Student: The target is cytochrome c oxidase assembly factor 6, from the yeast family Saccharomycetaceae, and the binder is an antibody Fv.

Target sequence: MGLFSFDGGKKESQPPNTRSQRKLCWESRDAFFQCLDKADILDAMDPKNSKSIKSHCKVENEKFEENCAHSWIKYFKEKRVIDFKREQTIKRIEQEAKQRERNQ

Starting design: VH: QVQLVQSGAEVKKPGSSVKVSCKASGYTYDDADDSWVRQAPGQGLEYLGIIFIDEGPVNYNEKFKGRVTITADKSTSTAYMELSSLRSEDTAVYYCAREEYSDDEYKENKEVWGQGTMVTVSS VL: DVVMTQSPLSLPVTLGQPASISCRSSQSLVDSDGNNYLYWFQQRPGQSPRRLIYKGSNRASGVPDRFSGSGSGTDFTLKISRVEAEDVGVYYCMQDLYLPNTFGQGTKLEIK

Computed backbone of the complex, before any changes:
């Protein structure tokens, strides 16, 4: 059990957590998400989008993943989807309210 | 201009939790961070963590791993810090501090501290 | 974590005389942008901390010019050119380069 299997390989390198590195992380995030917007891609974690991301946003994705801590990368990708879905729900509720007013 | 007003003093039993609020009054900025710092009686300042409002996750001091939860509610301009599994050594004044970023890197960021919240943990 | 070491920890001073507080960090506080992320705070009795110096040597808004910060890298100094009664309190250095942010132990300034 205490074999090499639990640690196995080398740990993934993380960027230093300095003020300049955090700024670089956020700038890289913005560049990647802007690229996703242009490519009409919402969910960067959905396997269906992997080829499109590699085709259109490879450099931006690599910089984002290089410059940010892993947990921050996951957080930002998830937040992007959550914020979009929340906005879509608000629009649907507003459209249903307008339809209800018309039927009355 | 901006004020941070914290919730009132708390007396807690060991093993319980406390949640301290920190509400910004006046104009609030989207590009601000909220930090939490505590000070035990007669002791120095100790950093608990930071929440990067609208920009990033929370970063915690590993000393408090698993016991501190920092959140924020942008709609009410309020940040929260919850400390669980309280011990007598958690007796301290808890401060929130907000840093509002300037768009000019050569200008001073705005900094505001709350008045502090005394949390007493006694059996 | 970056260890911040202040000296002295107790500083009795005669009114009108200068005071000097040293702060040393276990790692360089110079970031790739060339700035020193070292800050000085004052905490008067019964009050919240107040920032005096940001980025090593810059006086915060509303801070009297008798306060000055100097130093670079790992060694920093806060100076008060002429101590006044209102300067009584505890002074902390803090590094804001690495997370978690860390403070020195504090220097208690008293009028003797």
């Amino acid at each position: 059990m205490g074999l090499f299997s639990f640690d196995g390989g080398k740990k993934e390198s993380q960027p230093p957590n300095t003020r300049s590195q955090r700024k670089l992380c956020w700038e890289s995030r913005d560049a990647f998400f802007q690229c996703l917007d242009k490519a009409d891609i919402l969910d960067a974690m959905d396997p269906k989008n992997s080829k499109s991301i590699k085709s259109h946003c490879k450099v931006e994705n690599e910089k984002f993943e290089e410059n940010c801590a892993h947990s921050w990368i996951k957080y930002f990708k998830e937040k992007r989807v959550i914020d979009f879905k929340r906005e879509q729900t608000i629009k649907r509720i507003e459209q249903e309210a307008k339809q209800r007013e018309r039927n009355q | 201009q901006v004020q941070l007003v914290q919730s009132g003093a708390e007396v807690k039993k060991p093993g319980s939790s406390v949640k301290v609020s920190c509400k910004a009054s006046g104009y609030t900025y989207d590009d601000a961070d909220d930090s939490w710092v505590r000070q035990a009686p007669g002791q120095g300042l100790e950093y608990l963590g930071i929440i990067f409002i609208d920009e990033g996750p929370v970063n915690y001091n590993e000393k408090f791993k698993g016991r501190v939860t920092i959140t924020a509610d942008k709609s009410t301009s309020t940040a929260y810090m919850e400390l669980s599994s309280l011990r007598s050594e958690d007796t301290a004044v808890y401060y929130c501090a907000r840093e509002e970023y300037s768009d000019d890197e050569y200008k001073e960021n705005k900094e505001v501290w709350g008045q502090g919240t005394m949390v007493t943990v006694s059996s | 974590d970056v260890v911040m070491t202040q000296s002295p920890l107790s500083l009795p001073v005669t009114l009108g005389q200068p005071a000097s507080i040293s702060c040393r960090s276990s790692q360089s506080l110079v970031d790739s942008d060339g700035n020193n992320y070292l800050y000085w705070f004052q905490q008067r009795p019964g009050q919240s901390p107040r920032r005096l110096i940001y980025k090593g040597s810059n006086r915060a808004s509303g801070v009297p010019d008798r306060f000055s910060g100097s130093g670079s890298g790992t060694d920093f100094t806060l100076k008060i050119s002429r101590v006044e009664a209102e300067d009584v309190g505890v002074y902390y250095c803090m590094q804001d380069l690495y997370l978690p942010n860390t403070f020195g132990q504090g220097t208690k300034l008293e009028i003797k």

Where on the target does the antibody sit?

Tutor: It covers a loop and the helical surface beside it. With each chain numbered sequentially, VH CDR-H2 lies against the target's aromatic Trp26, Trp72, Tyr75 and Phe76, and reaches Arg22 and Arg29. VL meets the target mainly from Asn17 to Ser20, while VH CDR-H3 contacts Arg19 and Lys23. Every structure and every effect on binding described here is computed rather than measured.

Student: What happens with VL D33K? Asp33, in CDR-L1, only grazes target Ser20.

Tutor: The candidate ranks lower, so the starting design remains the baseline, the best so far on which each swap is made. The lysine variant cannot be placed reliably. Reversing the charge near target Arg19 and Lys23 may introduce repulsion.

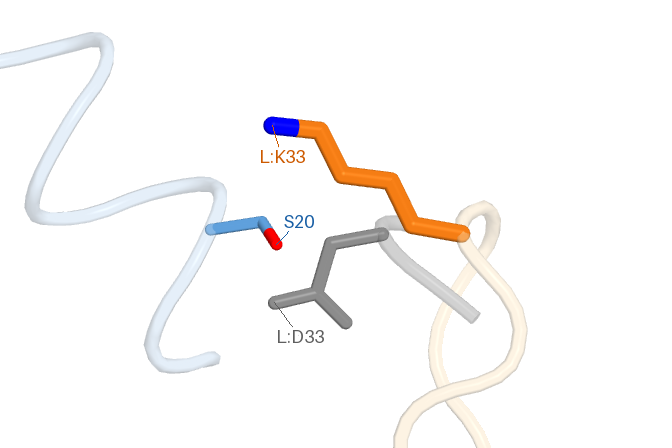
VL D33K near target Ser20, with the old side chain in gray, the new one in orange and the target in blue. Each close-up shows one of several predicted models, with close polar atoms joined by dashes; the description keeps to bonds found in a majority of the models.

Student: And VH I53L, at a CDR-H2 position with no consistent target contact?

Tutor: The modelled interface improves, and this becomes the baseline. Leu53 has no lasting contact either, but its neighbours change. VH Val58 gains a backbone hydrogen bond to target Trp72, and VH Glu55 settles against Phe76 while losing its backbone hydrogen bond to Arg29. Moving the side chain's branch away from the backbone may let the loop adjust.

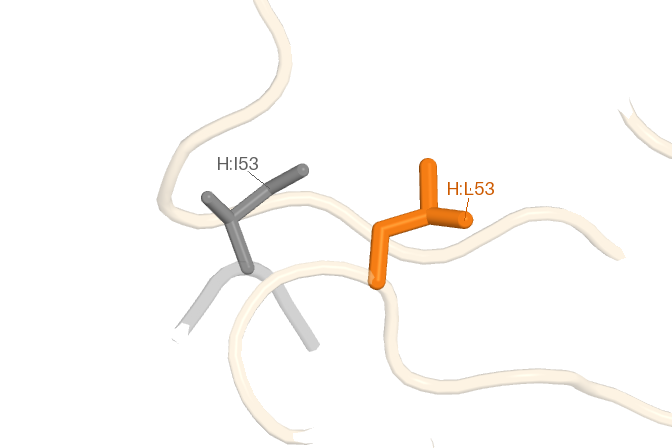
VH I53L, with no target residue close enough to show.

Student: Take VH Y101W + VL D31T + VL D33S. In this baseline VH Tyr101 just brushes target Arg19. VL Asp31 rests on target Ser20 and hydrogen-bonds to its side chain and backbone, and VL Asp33 grazes the same serine.

Tutor: That combination ranks far lower, with no trustworthy pose. It removes negative charges beside a basic stretch of the target and enlarges a CDR-H3 ring. Either could matter, and the swaps cannot be separated here.

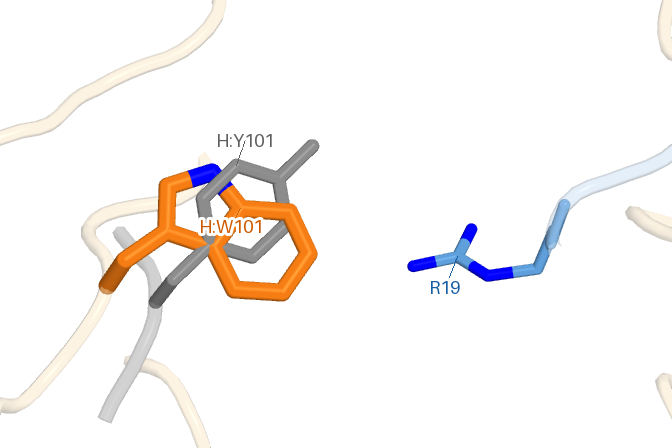
VH Y101W beside target Arg19.

Student: What about VL L97N? This CDR-L3 leucine lies against target Thr18, and its backbone hydrogen-bonds to that of Arg19.

Tutor: The ranking is about the same, and the baseline keeps leucine. Asn97 still sits against Thr18, although the backbone bond disappears, as does the contact between VH Glu55 and target Phe76. Apparently a polar side chain of similar size can fill this space.

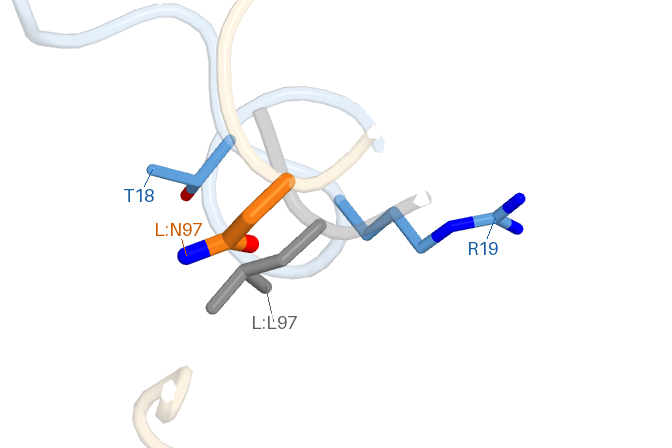
VL L97N with target Thr18 and Arg19.

Student: VH Val58, in CDR-H2, has that backbone hydrogen bond to target Trp72. How does V58M fare?

Tutor: It is predicted to stabilize the complex and joins I53L in the baseline. Met58 keeps the bond. Meanwhile VH Glu55 trades its salt bridge with target Arg29 and its contact with Phe76 for packing and a salt bridge with Lys79. Methionine adds no contact of its own, so the benefit may come from how the loop sits.

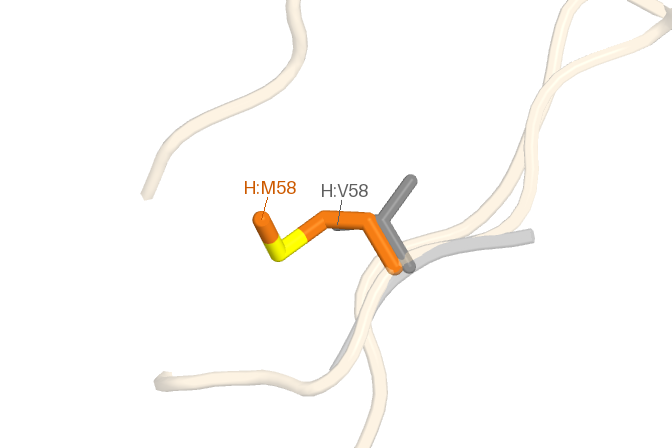
VH V58M, shown without any target residue.

Student: Suppose the swap is VH Y101R, replacing the tyrosine that brushes target Arg19.

Tutor: The modelled interface deteriorates, so tyrosine stays. Arg101 finds no steady partner. VH Glu55 returns to target Trp26 and Arg29, losing Lys79 and a backbone hydrogen bond to Tyr75. A positive charge probably suits the surroundings of Arg19 less well than a neutral ring.

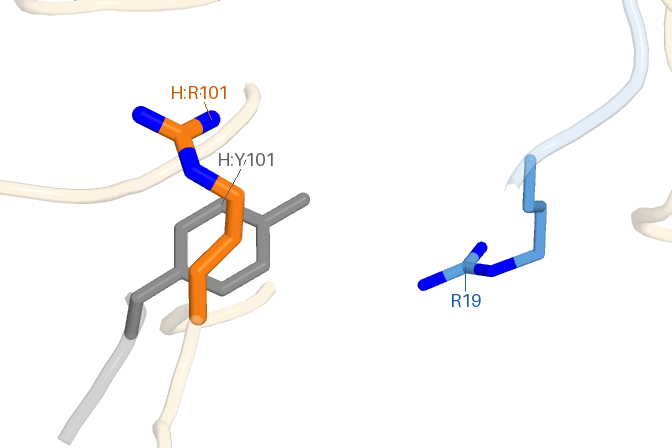
VH Y101R near target Arg19.

Student: Consider VH M58F + VL D33H + VL L97S. Met58 has the backbone bond to target Trp72, and Asp33 skims Ser20. Leu97 now rests on both Thr18 and Arg19, with its backbone bond to the latter.

Tutor: This is predicted to destabilize the complex greatly. No dependable pose emerges, so contacts cannot explain it. Losing VL Asp33 is a suspect, given D33K, but the rigid phenylalanine or the small serine could also contribute.

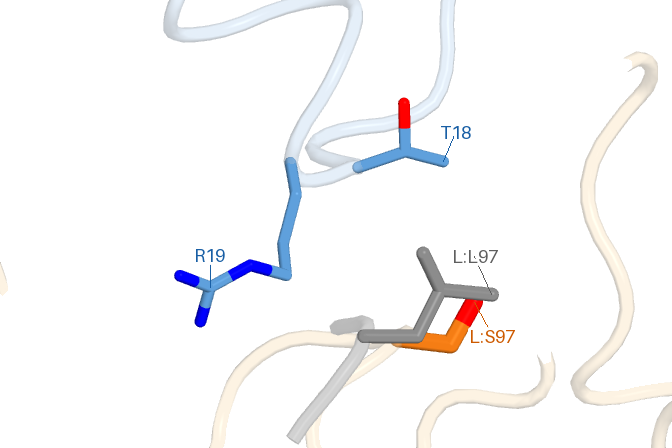
VL L97S with target Thr18 and Arg19.

Student: What does VL D33N do alone, at that glancing contact with target Ser20?

Tutor: It ranks far lower, and its placement is uncertain. Asparagine is nearly the shape of aspartate but neutral, which suggests that the negative charge matters, perhaps through longer-range attraction to the target's basic residues. Charge alone does not explain why the drop is larger than with lysine, though the baselines differ.

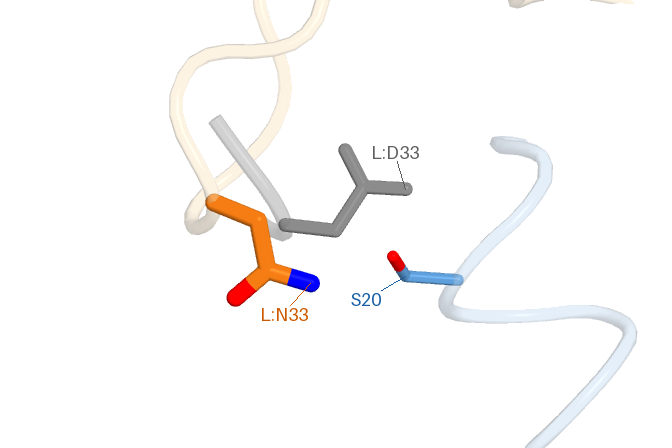
VL D33N beside target Ser20.

Student: How about VH E55L + VL Y37Q + VL L97W? Glu55 has packing and a salt bridge with target Lys79, plus the backbone bond to Tyr75. Tyr37, in CDR-L1, leans on target Arg19, and Leu97 contacts Thr18 and Arg19.

Tutor: The modelled interface deteriorates sharply, leaving no reliable pose. Leucine cannot form a salt bridge, glutamine offers arginine no aromatic face, and tryptophan may crowd the target's loop. Any of these could be responsible.

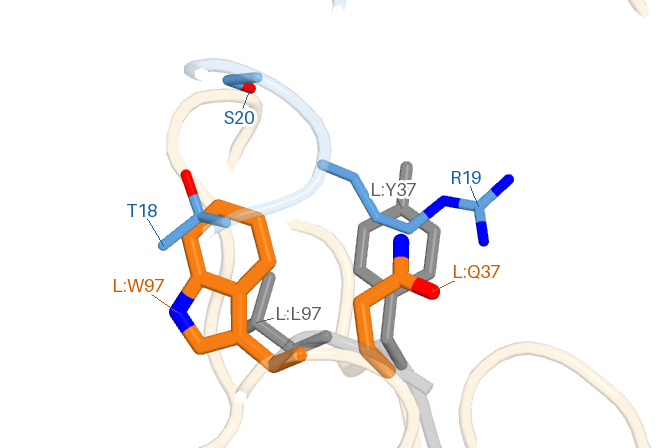
VL L97W + VL Y37Q with target Thr18, Arg19 and Ser20.

Student: And VL D31H? That CDR-L1 aspartate sits against target Ser20, hydrogen-bonding to its backbone and side chain.

Tutor: The candidate ranks far below the baseline and cannot be positioned with confidence. A compact carboxylate is well suited to accepting hydrogen bonds from a backbone amide and a serine hydroxyl. Histidine probably cannot reproduce that arrangement, and the same may hold for threonine in the earlier combination.

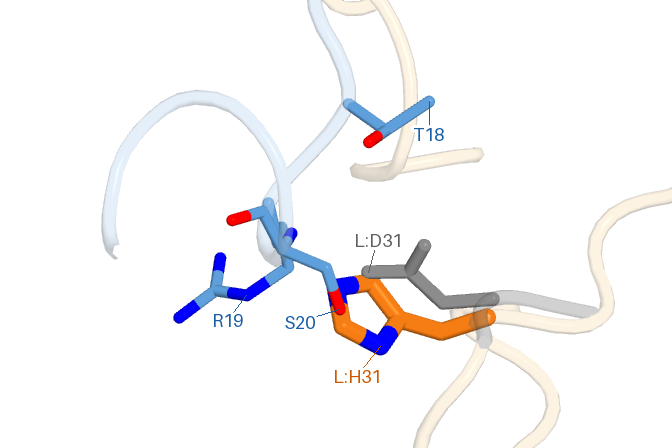
VL D31H with target Thr18, Arg19 and Ser20.

Student: VH Asp34, in CDR-H1, has no regular contact with the target. What comes of D34L?

Tutor: Predicted stability is essentially unchanged, so the baseline stands. Leu34 makes no steady contact either, yet the pose shifts. VH Asp31 gains a salt bridge with target Arg19, VH Glu55 moves from Lys79 to Trp26 and Arg29, and VH Phe52 leaves Trp26. The gains and losses seem to cancel.

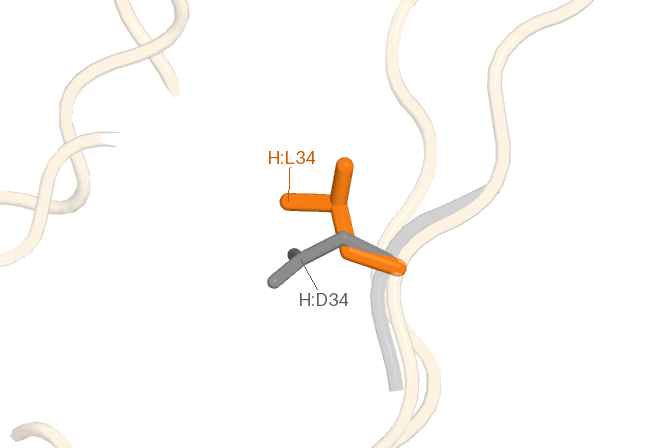
VH D34L, with no target residue near enough to draw.

Student: What of VH Y101F, which takes the hydroxyl off the ring brushing target Arg19?

Tutor: It ranks about level, and tyrosine is retained. Phe101 touches Arg19 just as lightly. The hydroxyl seems dispensable in this pose, and the comparison with Y101R suggests that an uncharged ring of this size suits the position.

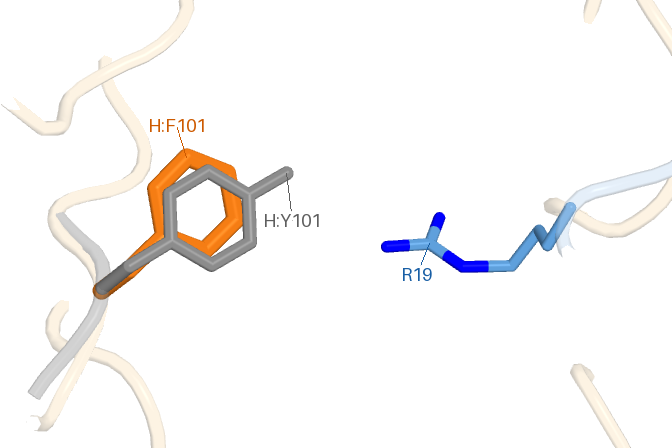
VH Y101F beside target Arg19.

Student: Take VH D34L + VH M58T + VL N101L. Met58 has its backbone bond to target Trp72, while neither Asp34 nor Asn101, in CDR-L3, has a steady target contact.

Tutor: This candidate ranks higher, and all three swaps enter the baseline. Thr58 preserves the bond, VL Leu101 lightly touches target Asn17, and Leu34 still has no consistent partner. The pose shifts, with the same exchanges seen for D34L alone, including the salt bridge from VH Asp31 to target Arg19. Since D34L alone is neutral, the gain probably needs one or both of the other swaps, but no single one can be credited.

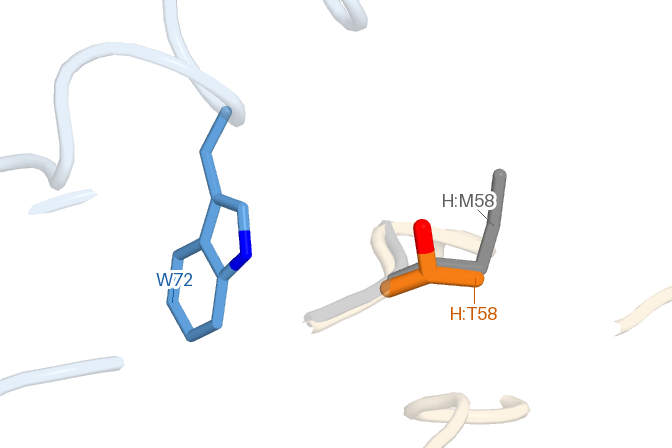
VH M58T next to target Trp72.

Student: Next door in CDR-H2, VH Asn59 makes no lasting target contact. How does N59E do?

Tutor: It is predicted to destabilize the complex and is not kept. Glu59 does hydrogen-bond to target Ser71 and Trp72 and lie against that tryptophan, and VH Glu55 adds packing against Arg29. However, VH Thr58 loses its backbone bond to Trp72, and VH Pro57 comes off Trp26. The new contacts may be displacing more valuable ones.

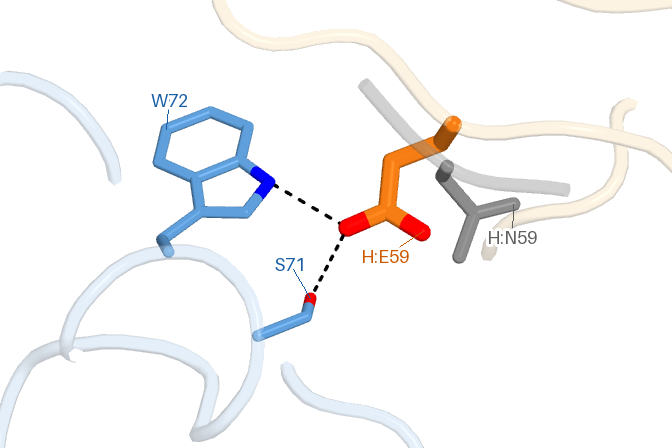
VH N59E with target Ser71 and Trp72.

Student: And VH G56V, where the CDR-H2 glycine just reaches target Tyr75?

Tutor: The modelled interface deteriorates severely. Val56 makes a backbone hydrogen bond to Tyr75, but VH Pro57 loses its contact with target Phe76. Glycine allows backbone angles that valine resists, so the swap may distort the turn that presents the proline.

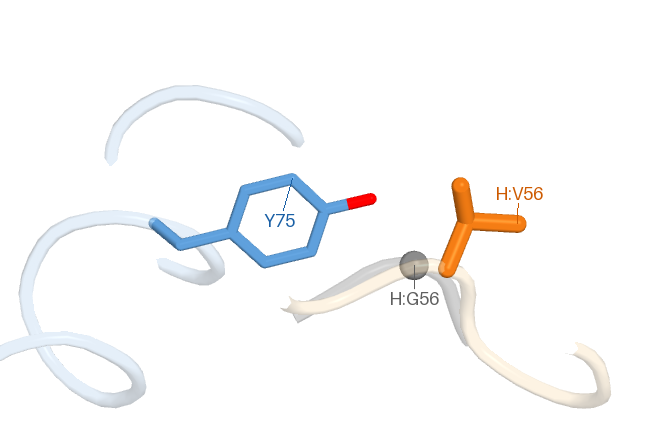
VH G56V beside target Tyr75.

Student: Which design ranks highest overall?

Tutor: The one carrying VH D34L + VH I53L + VH V58T + VL N101L relative to the start. It ranks far higher than the starting design, and its interface is predicted with moderate confidence.

Its sequence: VH: QVQLVQSGAEVKKPGSSVKVSCKASGYTYDDADLSWVRQAPGQGLEYLGIIFLDEGPTNYNEKFKGRVTITADKSTSTAYMELSSLRSEDTAVYYCAREEYSDDEYKENKEVWGQGTMVTVSS VL: DVVMTQSPLSLPVTLGQPASISCRSSQSLVDSDGNNYLYWFQQRPGQSPRRLIYKGSNRASGVPDRFSGSGSGTDFTLKISRVEAEDVGVYYCMQDLYLPLTFGQGTKLEIK

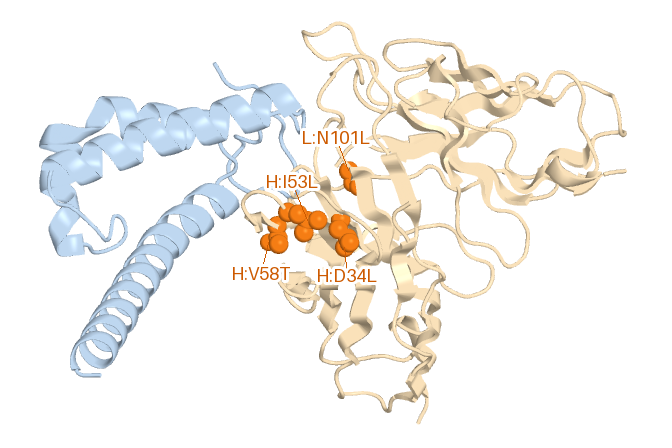
The whole final complex, with the target in pale blue, the binder in pale orange and the side chains that differ from the start as orange spheres.

Student: So what does this target want from a binder?

Tutor: The predictions favor a CDR-H2 that fits closely against the target's aromatic patch. VH Pro57 lies on Trp26, Trp72, Tyr75 and Phe76, the ring of VH Phe52 meets Arg22 and Trp72, and the acidic VH Glu55 pairs with Arg29. Around them, the preference is for leucine at VH 53, glycine at VH 56, and a residue at VH 58 that keeps the backbone bond to Trp72, as methionine and threonine do.

Near target Arg19, they favor acidic and aromatic partners, such as VH Asp31 and a tyrosine or phenylalanine at VH 101. They also favor aspartates at VL 31 and 33, although those comparisons precede the shift in pose. In the top design, VL Asp31 and Tyr37 rest on target Thr18, while VL residues 96 to 99 follow the target's loop at Gln14, Pro16 and Asn17, largely through backbone hydrogen bonds.

The predictions argue against removing those CDR-L1 negative charges, putting a positive charge near Arg19, replacing the CDR-H2 glycine with a branched residue, or adding hydrogen bonds at the expense of that loop's existing fit.